The starting design is an 87-residue helical minibinder against a barstar (barnase inhibitor) domain-containing protein from Gammaproteobacteria.

Target sequence: MKVIIDWSEIQSPDDYFSQLLPQVGAPDWHGRNLNALADSLVTGGINKLEPPFCLINLQTGSVPPELQDFVTGLNEIYDEASSNGRKISVFSE

Starting binder: MKKEEAIKKALKIVDSAKPEDYKKLLKEIEKLEKEVGFGFGGDNMEGIFYLFKEGKISKEELRKLVVFFIERRFAFLERKRKKKLNQ

Backbone model:
Amino acid sequence: MKVIIDWSEIQSPDDYFSQLLPQVGAPDWHGRNLNALADSLVTGGINKLEPPFCLINLQTGSVPPELQDFVTGLNEIYDEASSNGRKISVFSE
Amino acid sequence: MKKEEAIKKALKIVDSAKPEDYKKLLKEIEKLEKEVGFGFGGDNMEGIFYLFKEGKISKEELRKLVVFFIERRFAFLERKRKKKLNQ
């Protein structure tokens, strides 16, 4: 299963969640922030698509500079999930 | 605190809650999380409380979701505790 993120369409964290949450089948009440994402990906049991899956970042050269801390937080979450046996294979193109 | 006690306390909070008082509900649950020592679902739990405020889920659905969040978090932490003991 592949989750595809197109960074050329992302200007805010909310834009990221608008792409991510439908692809993982998140419920309507899923928070649109890193704390909520950590809960659904690391603790688990919330989204229809659970790890393992592949996450493919497209157009990473288009990531706005103001989102760099957000991207760092995303990667920390994906790494934490993998370290708990919930493998998320992250690729950048 | 044991999982069963946490659930009983959380359900008592939920049972006394009205949709118009969702900020109070949030504060009482946060107080319980502090007593327990960890959060049950953080910003995802805030999401279900907001749906309750909006009348989009019933109190019975809210009760089920609160129990789900607590059980899920206790199970996760128990798994991590066992993994730590095996190191």

The binder sits on the target through its third and fourth helices. From the third, Asn44 reaches in among the target's Trp29, His30, Gly31, Ala36 and Asp39, while Ile48 and Leu51 lie against that same tryptophan. From the fourth, Arg72 forms a salt bridge with target Asp39, Phe68 and Phe69 cover target Ile46, and Phe76 rests on target Val42 and Thr43. All structures and binding outcomes here are computed, not measured. Mutations always refer to the binder, and each mutant is built on the current lead, initially this design.

The first mutant is Asn44→Gln. The asparagine hydrogen-bonds to the target's Asp39 and to the backbone of its Gly31 and Ala36. Predicted affinity following the mutation turns out lower. Glutamine keeps the backbone bonds but loses the one to Asp39, and binder Asp43 switches its hydrogen bond from target Asn33 to Asn35. The extra methylene probably spoils a close fit.

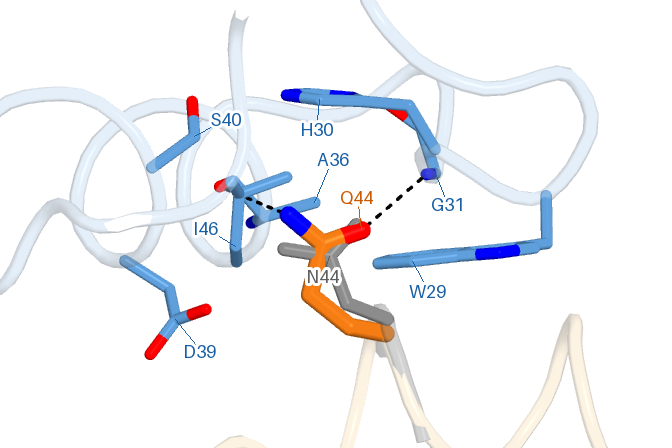
Asn44→Gln beside target Trp29, Gly31, Ala36 and Asp39, with the old side chain gray, the new one orange and target residues blue. The close-ups each come from a single predicted structure, whose polar contacts are dashed; some don't hold up in repeat predictions, and the text doesn't count them.

In Leu65→Met + Phe76→Lys, the leucine has no lasting target contact, while the phenylalanine lies against target Val42, Thr43 and Asn84. Given these mutations, the mutant is expected to fall short of the current lead. Met65 reaches target Trp29 and Lys76 hydrogen-bonds to Thr43, but Val42 and Asn84 are let go. Losing the ring's broad surface is a plausible cause, though the two effects cannot be separated.

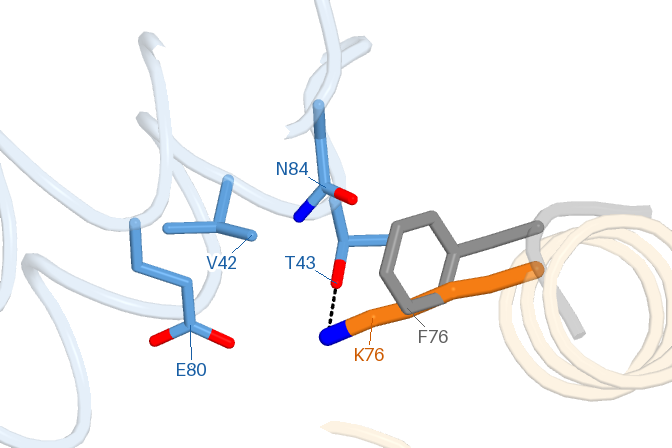
Phe76→Lys with target Val42, Thr43, Glu80 and Asn84.

Ile48→Val + Arg72→Gln + Lys83→Arg alters a contact with target Trp29, the salt bridge to Asp39 and a hydrogen bond to the Ser83 backbone, respectively. The predicted binding outlook is strongly negative, and no reliable bound arrangement emerges. Suspicion falls on position 72, since glutamine has neither arginine's charge nor its reach, but the other mutations may contribute.

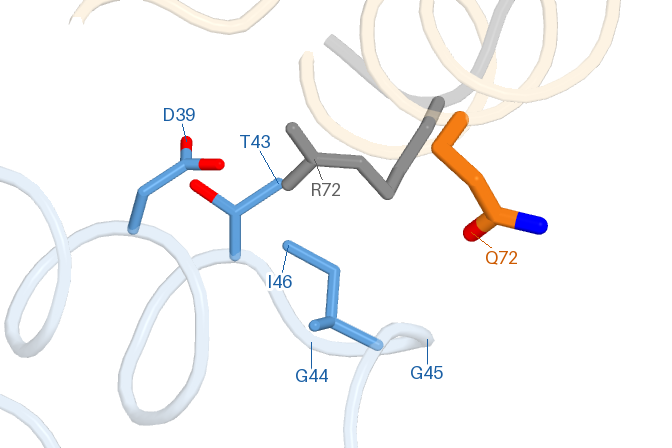
Arg72→Gln with target Asp39, Thr43, Gly44 and Ile46.

Phe40→Asp + Leu65→Met + Arg72→Lys replaces a loop residue that grazes target Asp39, the non-contacting leucine, and the arginine that links target Asp39 to the Gly44 backbone. Relative to the current lead, the set greatly weakens the predicted association, leaving the placement uncertain. Lysine keeps the charge but may be unable to bridge those partners as a flat guanidinium group does. Asp40 could also repel the target's aspartate.

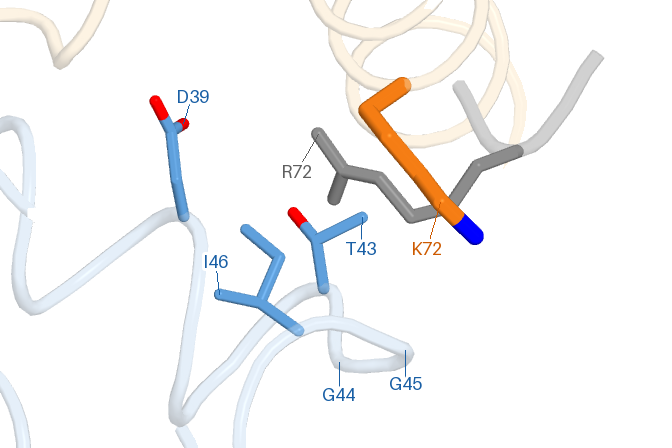
Arg72→Lys with target Asp39, Thr43, Gly44 and Ile46.

In Leu51→Tyr + Arg73→His, the leucine touches target Trp29 and the arginine hydrogen-bonds to target Thr43. Swap these in and the design ends up a much stronger binder in the model, becoming the current lead. Tyr51 lies against both Trp29 and Asp28 of the target and hydrogen-bonds to the Asp28 backbone. His73 stays against Thr43 and bonds to target Asp39. Tyrosine seems suited to this loop, offering a ring for the tryptophan and a polar tip for the backbone, though either mutation could account for the gain.

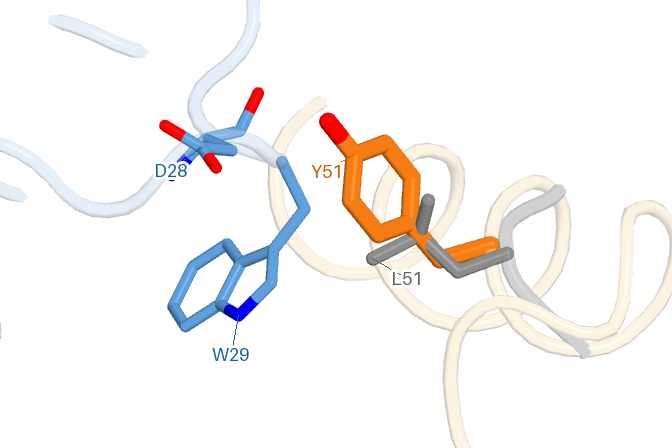
Leu51→Tyr with target Asp28 and Trp29.

Phe69→Tyr adds a hydroxyl to a ring that rests on target Trp29. Computationally, it appears to compromise binding. Tyr69 hydrogen-bonds to target Asp39 and touches Ile46, but leaves Trp29, while binder His73 loses its hold on Asp39 and Thr43. The new bond apparently comes at the expense of existing interactions.

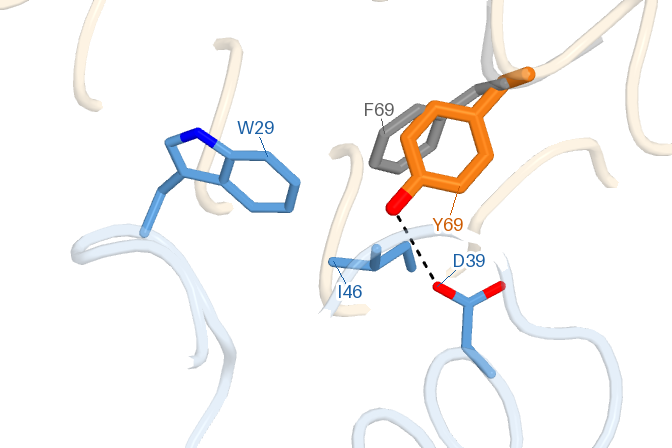
Phe69→Tyr with target Trp29, Asp39 and Ile46.

Gly47→Tyr puts a large side chain where the binder only skims target Trp29. Predicted affinity turns out far lower. The tyrosine meets target Trp29 and Gly31, yet binder Phe68 loses target Ile46 and His73 loses Asp39 and Thr43. Glycine probably lets the third helix approach closely, and bulk here may shift the whole binder.

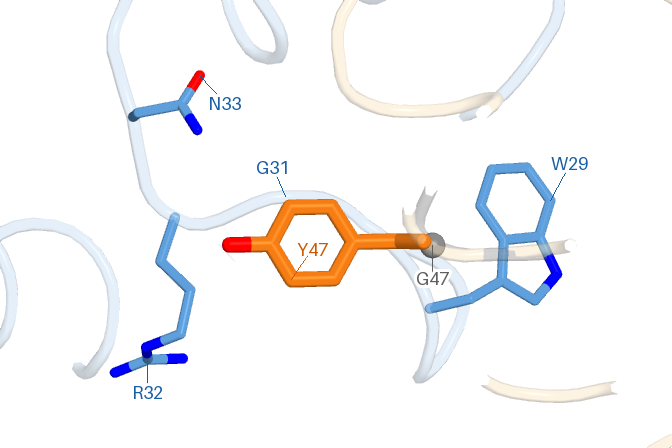
Gly47→Tyr with target Trp29, Gly31, Arg32 and Asn33.

Ile29→Phe + Met45→Leu + Leu77→Glu changes residues in the second, third and fourth helices, none in sustained contact with the target. The mutant is expected to surpass the current lead, and all three mutations are carried forward. The new residues also stay off the target, although binder Phe69 regains a contact with target Ile46. The contacts do little to explain the gain, which might come from better packing within the binder.

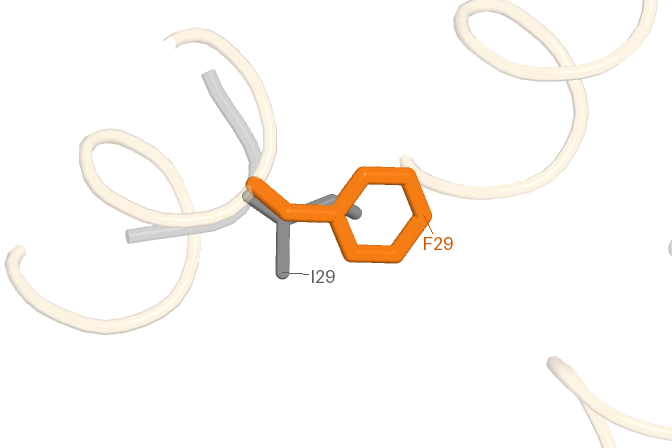
Ile29→Phe, with no target residue near enough to be drawn.

Phe76→Tyr modifies the ring lying on target Val42 and Thr43. The predicted binding outlook is roughly neutral, so phenylalanine stays. Tyrosine keeps the same contacts, and binder Arg79 picks up a hydrogen bond to the Thr43 backbone. The ring seems to do the work, with room to spare for a hydroxyl.

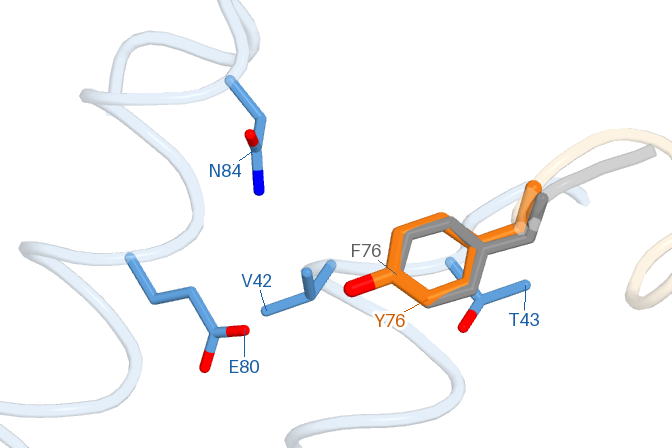
Phe76→Tyr with target Val42, Thr43, Glu80 and Asn84.

Asn44→Val removes the amide that bonds to target Gly31, Ala36 and Asp39. Relative to the current lead, it sharply weakens the modelled association, and the binder finds no dependable position. Valine is close in size, but it is branched and its side chain cannot hydrogen-bond, so the target's polar groups would probably go unsatisfied.

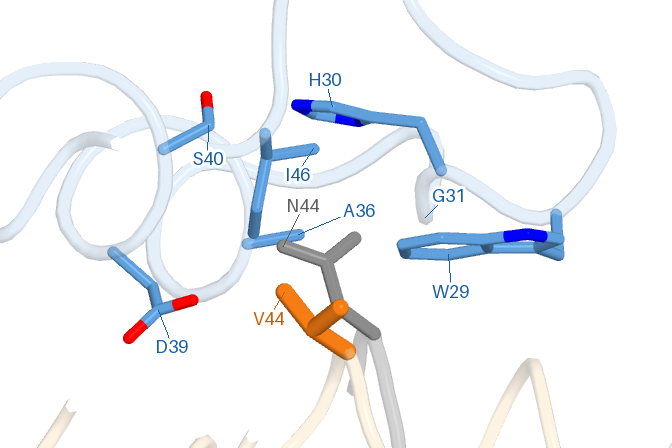
Asn44→Val with target Trp29, Gly31, Ala36 and Asp39.

Asn44→Pro + Gly47→Arg + Arg79→Phe replaces the same asparagine, the glycine beside target Trp29, and an arginine that brushes target Val42 and Thr43. With these swapped in, the design ends up a far weaker predicted binder, without a credible docking. Loss of the amide and crowding at position 47 would both fit the earlier single mutants, but the blame cannot be apportioned.

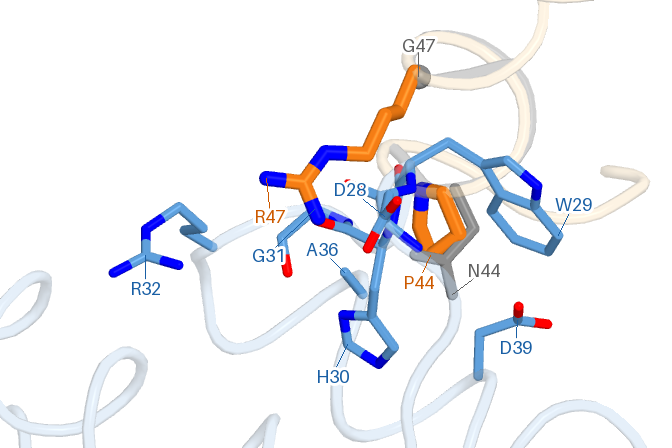
Asn44→Pro and Gly47→Arg, laid onto the earlier design's pose, with target Trp29, His30, Gly31 and Asp39.

In Asp43→Lys + Tyr51→Trp, the aspartate hydrogen-bonds to target Asn33 and the tyrosine to the target's Asp28 backbone. The pair appears to compromise predicted binding severely. Lys43 touches target Asn33, Asn35 and Ala36 and bonds to Asn35 through its own backbone, while Trp51 still covers Asp28 and Trp29. Both original hydrogen bonds are gone, however, which suggests that contact alone does not replace well-placed polar groups.

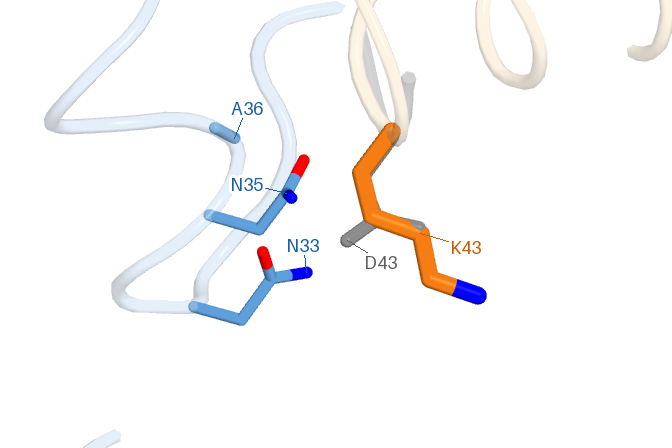
Asp43→Lys with target Asn33, Asn35 and Ala36.

Ala17→Ser changes a loop residue with no regular target contact. Computed affinity turns out essentially unchanged, and alanine is retained. Serine makes no contact either, as might be expected of a small change away from the interface.

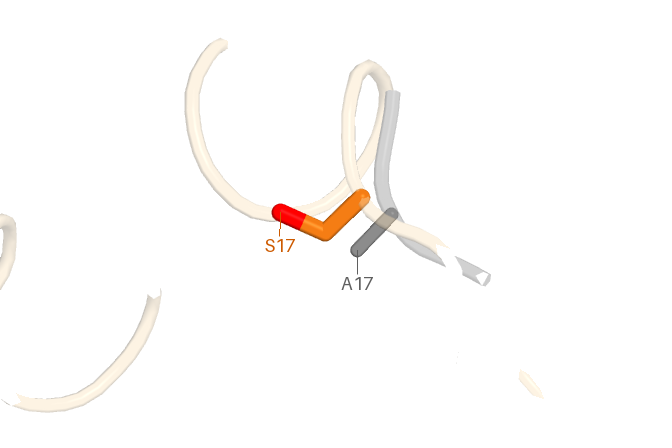
Ala17→Ser, with no target residue in range to be drawn.

Tyr51→Leu + Phe76→Arg replaces the rings lying against target Asp28 and Trp29 and against Val42 and Thr43, respectively. The mutant is expected to fall far short of the current lead. Leu51 keeps only Trp29, giving up the Asp28 backbone bond. Arg76, like lysine before it, bonds to Thr43 but leaves Val42. Both losses probably matter, though neither is isolated.

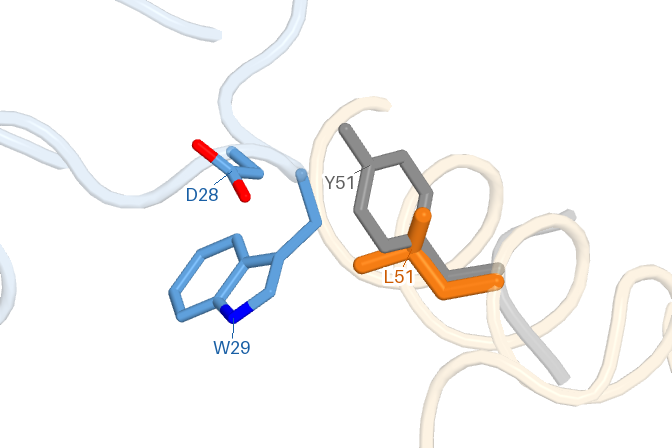
Tyr51→Leu with target Asp28 and Trp29.

Phe68→Met exchanges the ring over target Gly45 and Ile46 for a flexible chain. The predicted binding outlook is positive, and this mutant becomes the current lead. Methionine holds Ile46 while binder Arg72 takes over Gly45, and binder Asp43 adds a backbone hydrogen bond to target Asn35. Although Phe69 loses Ile46, the slimmer side chain may let the surrounding interface settle more closely.

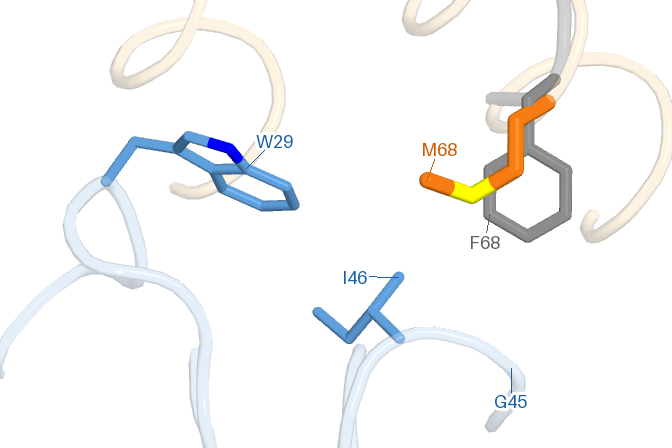
Phe68→Met with target Trp29, Gly45 and Ile46.

Asn44→Met puts a nonpolar chain in place of the amide bonded to target Gly31, Ala36 and Asp39. Relative to the current lead, it greatly weakens the predicted association. Methionine touches target Trp29, His30, Ala36, Asp39 and Ile46 but makes none of the hydrogen bonds. Together with the milder penalty for glutamine, this suggests that filling the pocket matters less than satisfying its polar groups.

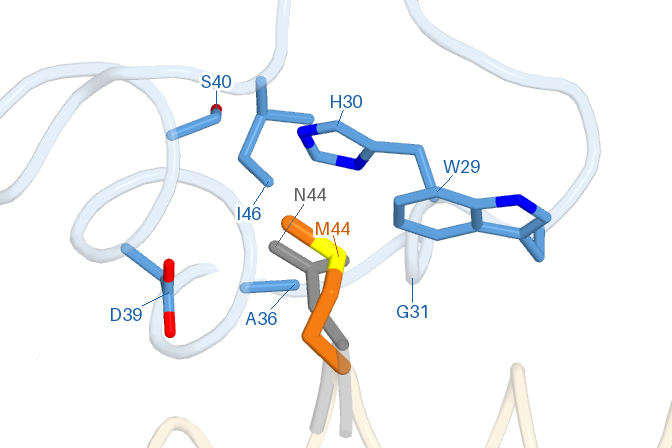
Asn44→Met with target Trp29, Gly31, Ala36, Asp39 and Ile46.

In Gly41→Asp + Phe76→Leu, the glycine lightly touches target Asn35 and Asp39, and the phenylalanine covers target Val42 and Thr43. Swap these in and the design is modelled as a much weaker binder. Asp41 places its negative charge next to that of Asp39, and Leu76 no longer reaches Val42. Repulsion and reduced hydrophobic contact are both likely contributors.

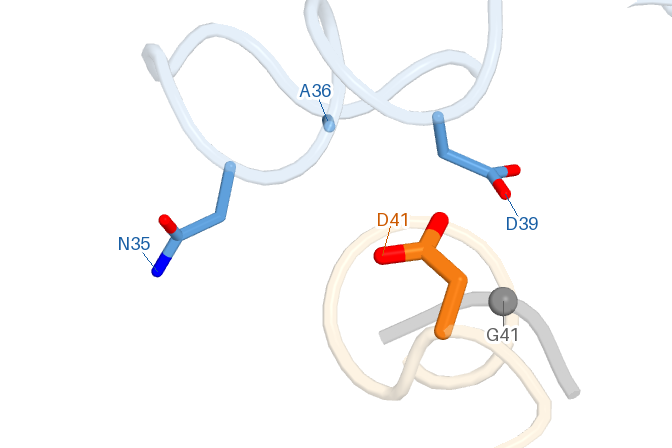
Gly41→Asp with target Asn35, Ala36 and Asp39.

Gly42→Leu + His73→Gln changes a loop glycine at the edge of target Asn35 and the histidine bonded to target Asp39. In the predictions the pair appears neutral, and it is not adopted. Leu42 makes no persistent contact, and Gln73 only grazes target Asp39 and Thr43. Unless the mutations offset each other, the histidine's bond is dispensable, which points toward Tyr51 as the larger part of their earlier joint gain.

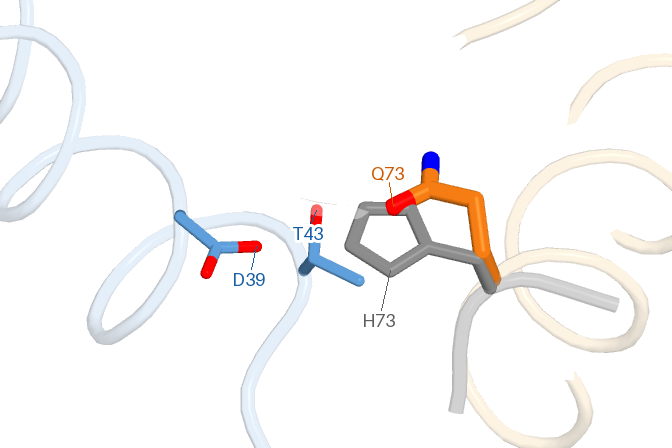
His73→Gln with target Asp39 and Thr43.

The best design overall carries Ile29→Phe + Met45→Leu + Leu51→Tyr + Phe68→Met + Arg73→His + Leu77→Glu. It is predicted to bind far better than the starting design, with a confidently modelled interface.

Final binder: MKKEEAIKKALKIVDSAKPEDYKKLLKEFEKLEKEVGFGFGGDNLEGIFYYFKEGKISKEELRKLVVMFIERHFAFEERKRKKKLNQ

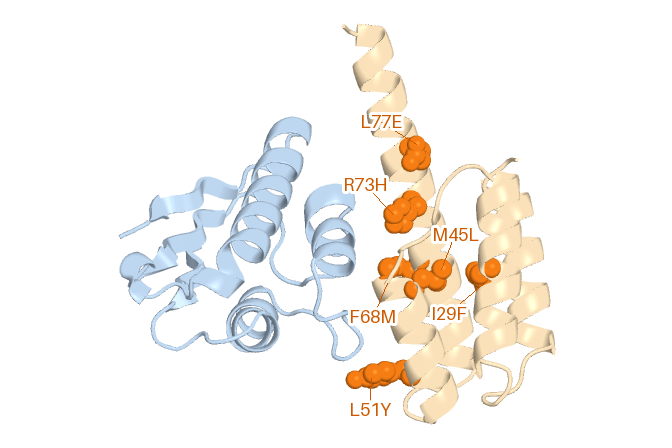
The final complex, with the target pale blue, the binder pale orange and side chains that differ from the start shown as orange spheres.

The predictions favor a binder that combines precise polar contacts around target Asp39 with hydrophobic cover on either side. The clearest preference is asparagine at binder position 44, bonding to that aspartate and to the target's Gly31 and Ala36 backbone. Arginine at 72 appears to be the other anchor, linking target Asp39 to the Gly44 backbone, although it was only replaced alongside other mutations. Aspartate at 43, facing target Asn33 and Asn35, is also worth keeping.

Around target Trp29, the favored binder residues are Ile48, Leu65, Phe69 and Tyr51, whose reach extends to the target's Asp28 backbone, with glycine at 47 leaving room. Methionine at 68 is preferred to phenylalanine over target Ile46. Target Val42 and Thr43 seem to want an aromatic ring at 76, either phenylalanine or tyrosine, while binder positions 42 and 73 look more forgiving.

The predictions argue against a longer or nonpolar residue at 44, bulk at 47 and a hydroxyl on the ring at 69. With less certainty, because the mutations came in combination, they also disfavor acidic residues at 40 or 41 near target Asp39 and nonaromatic residues at 76.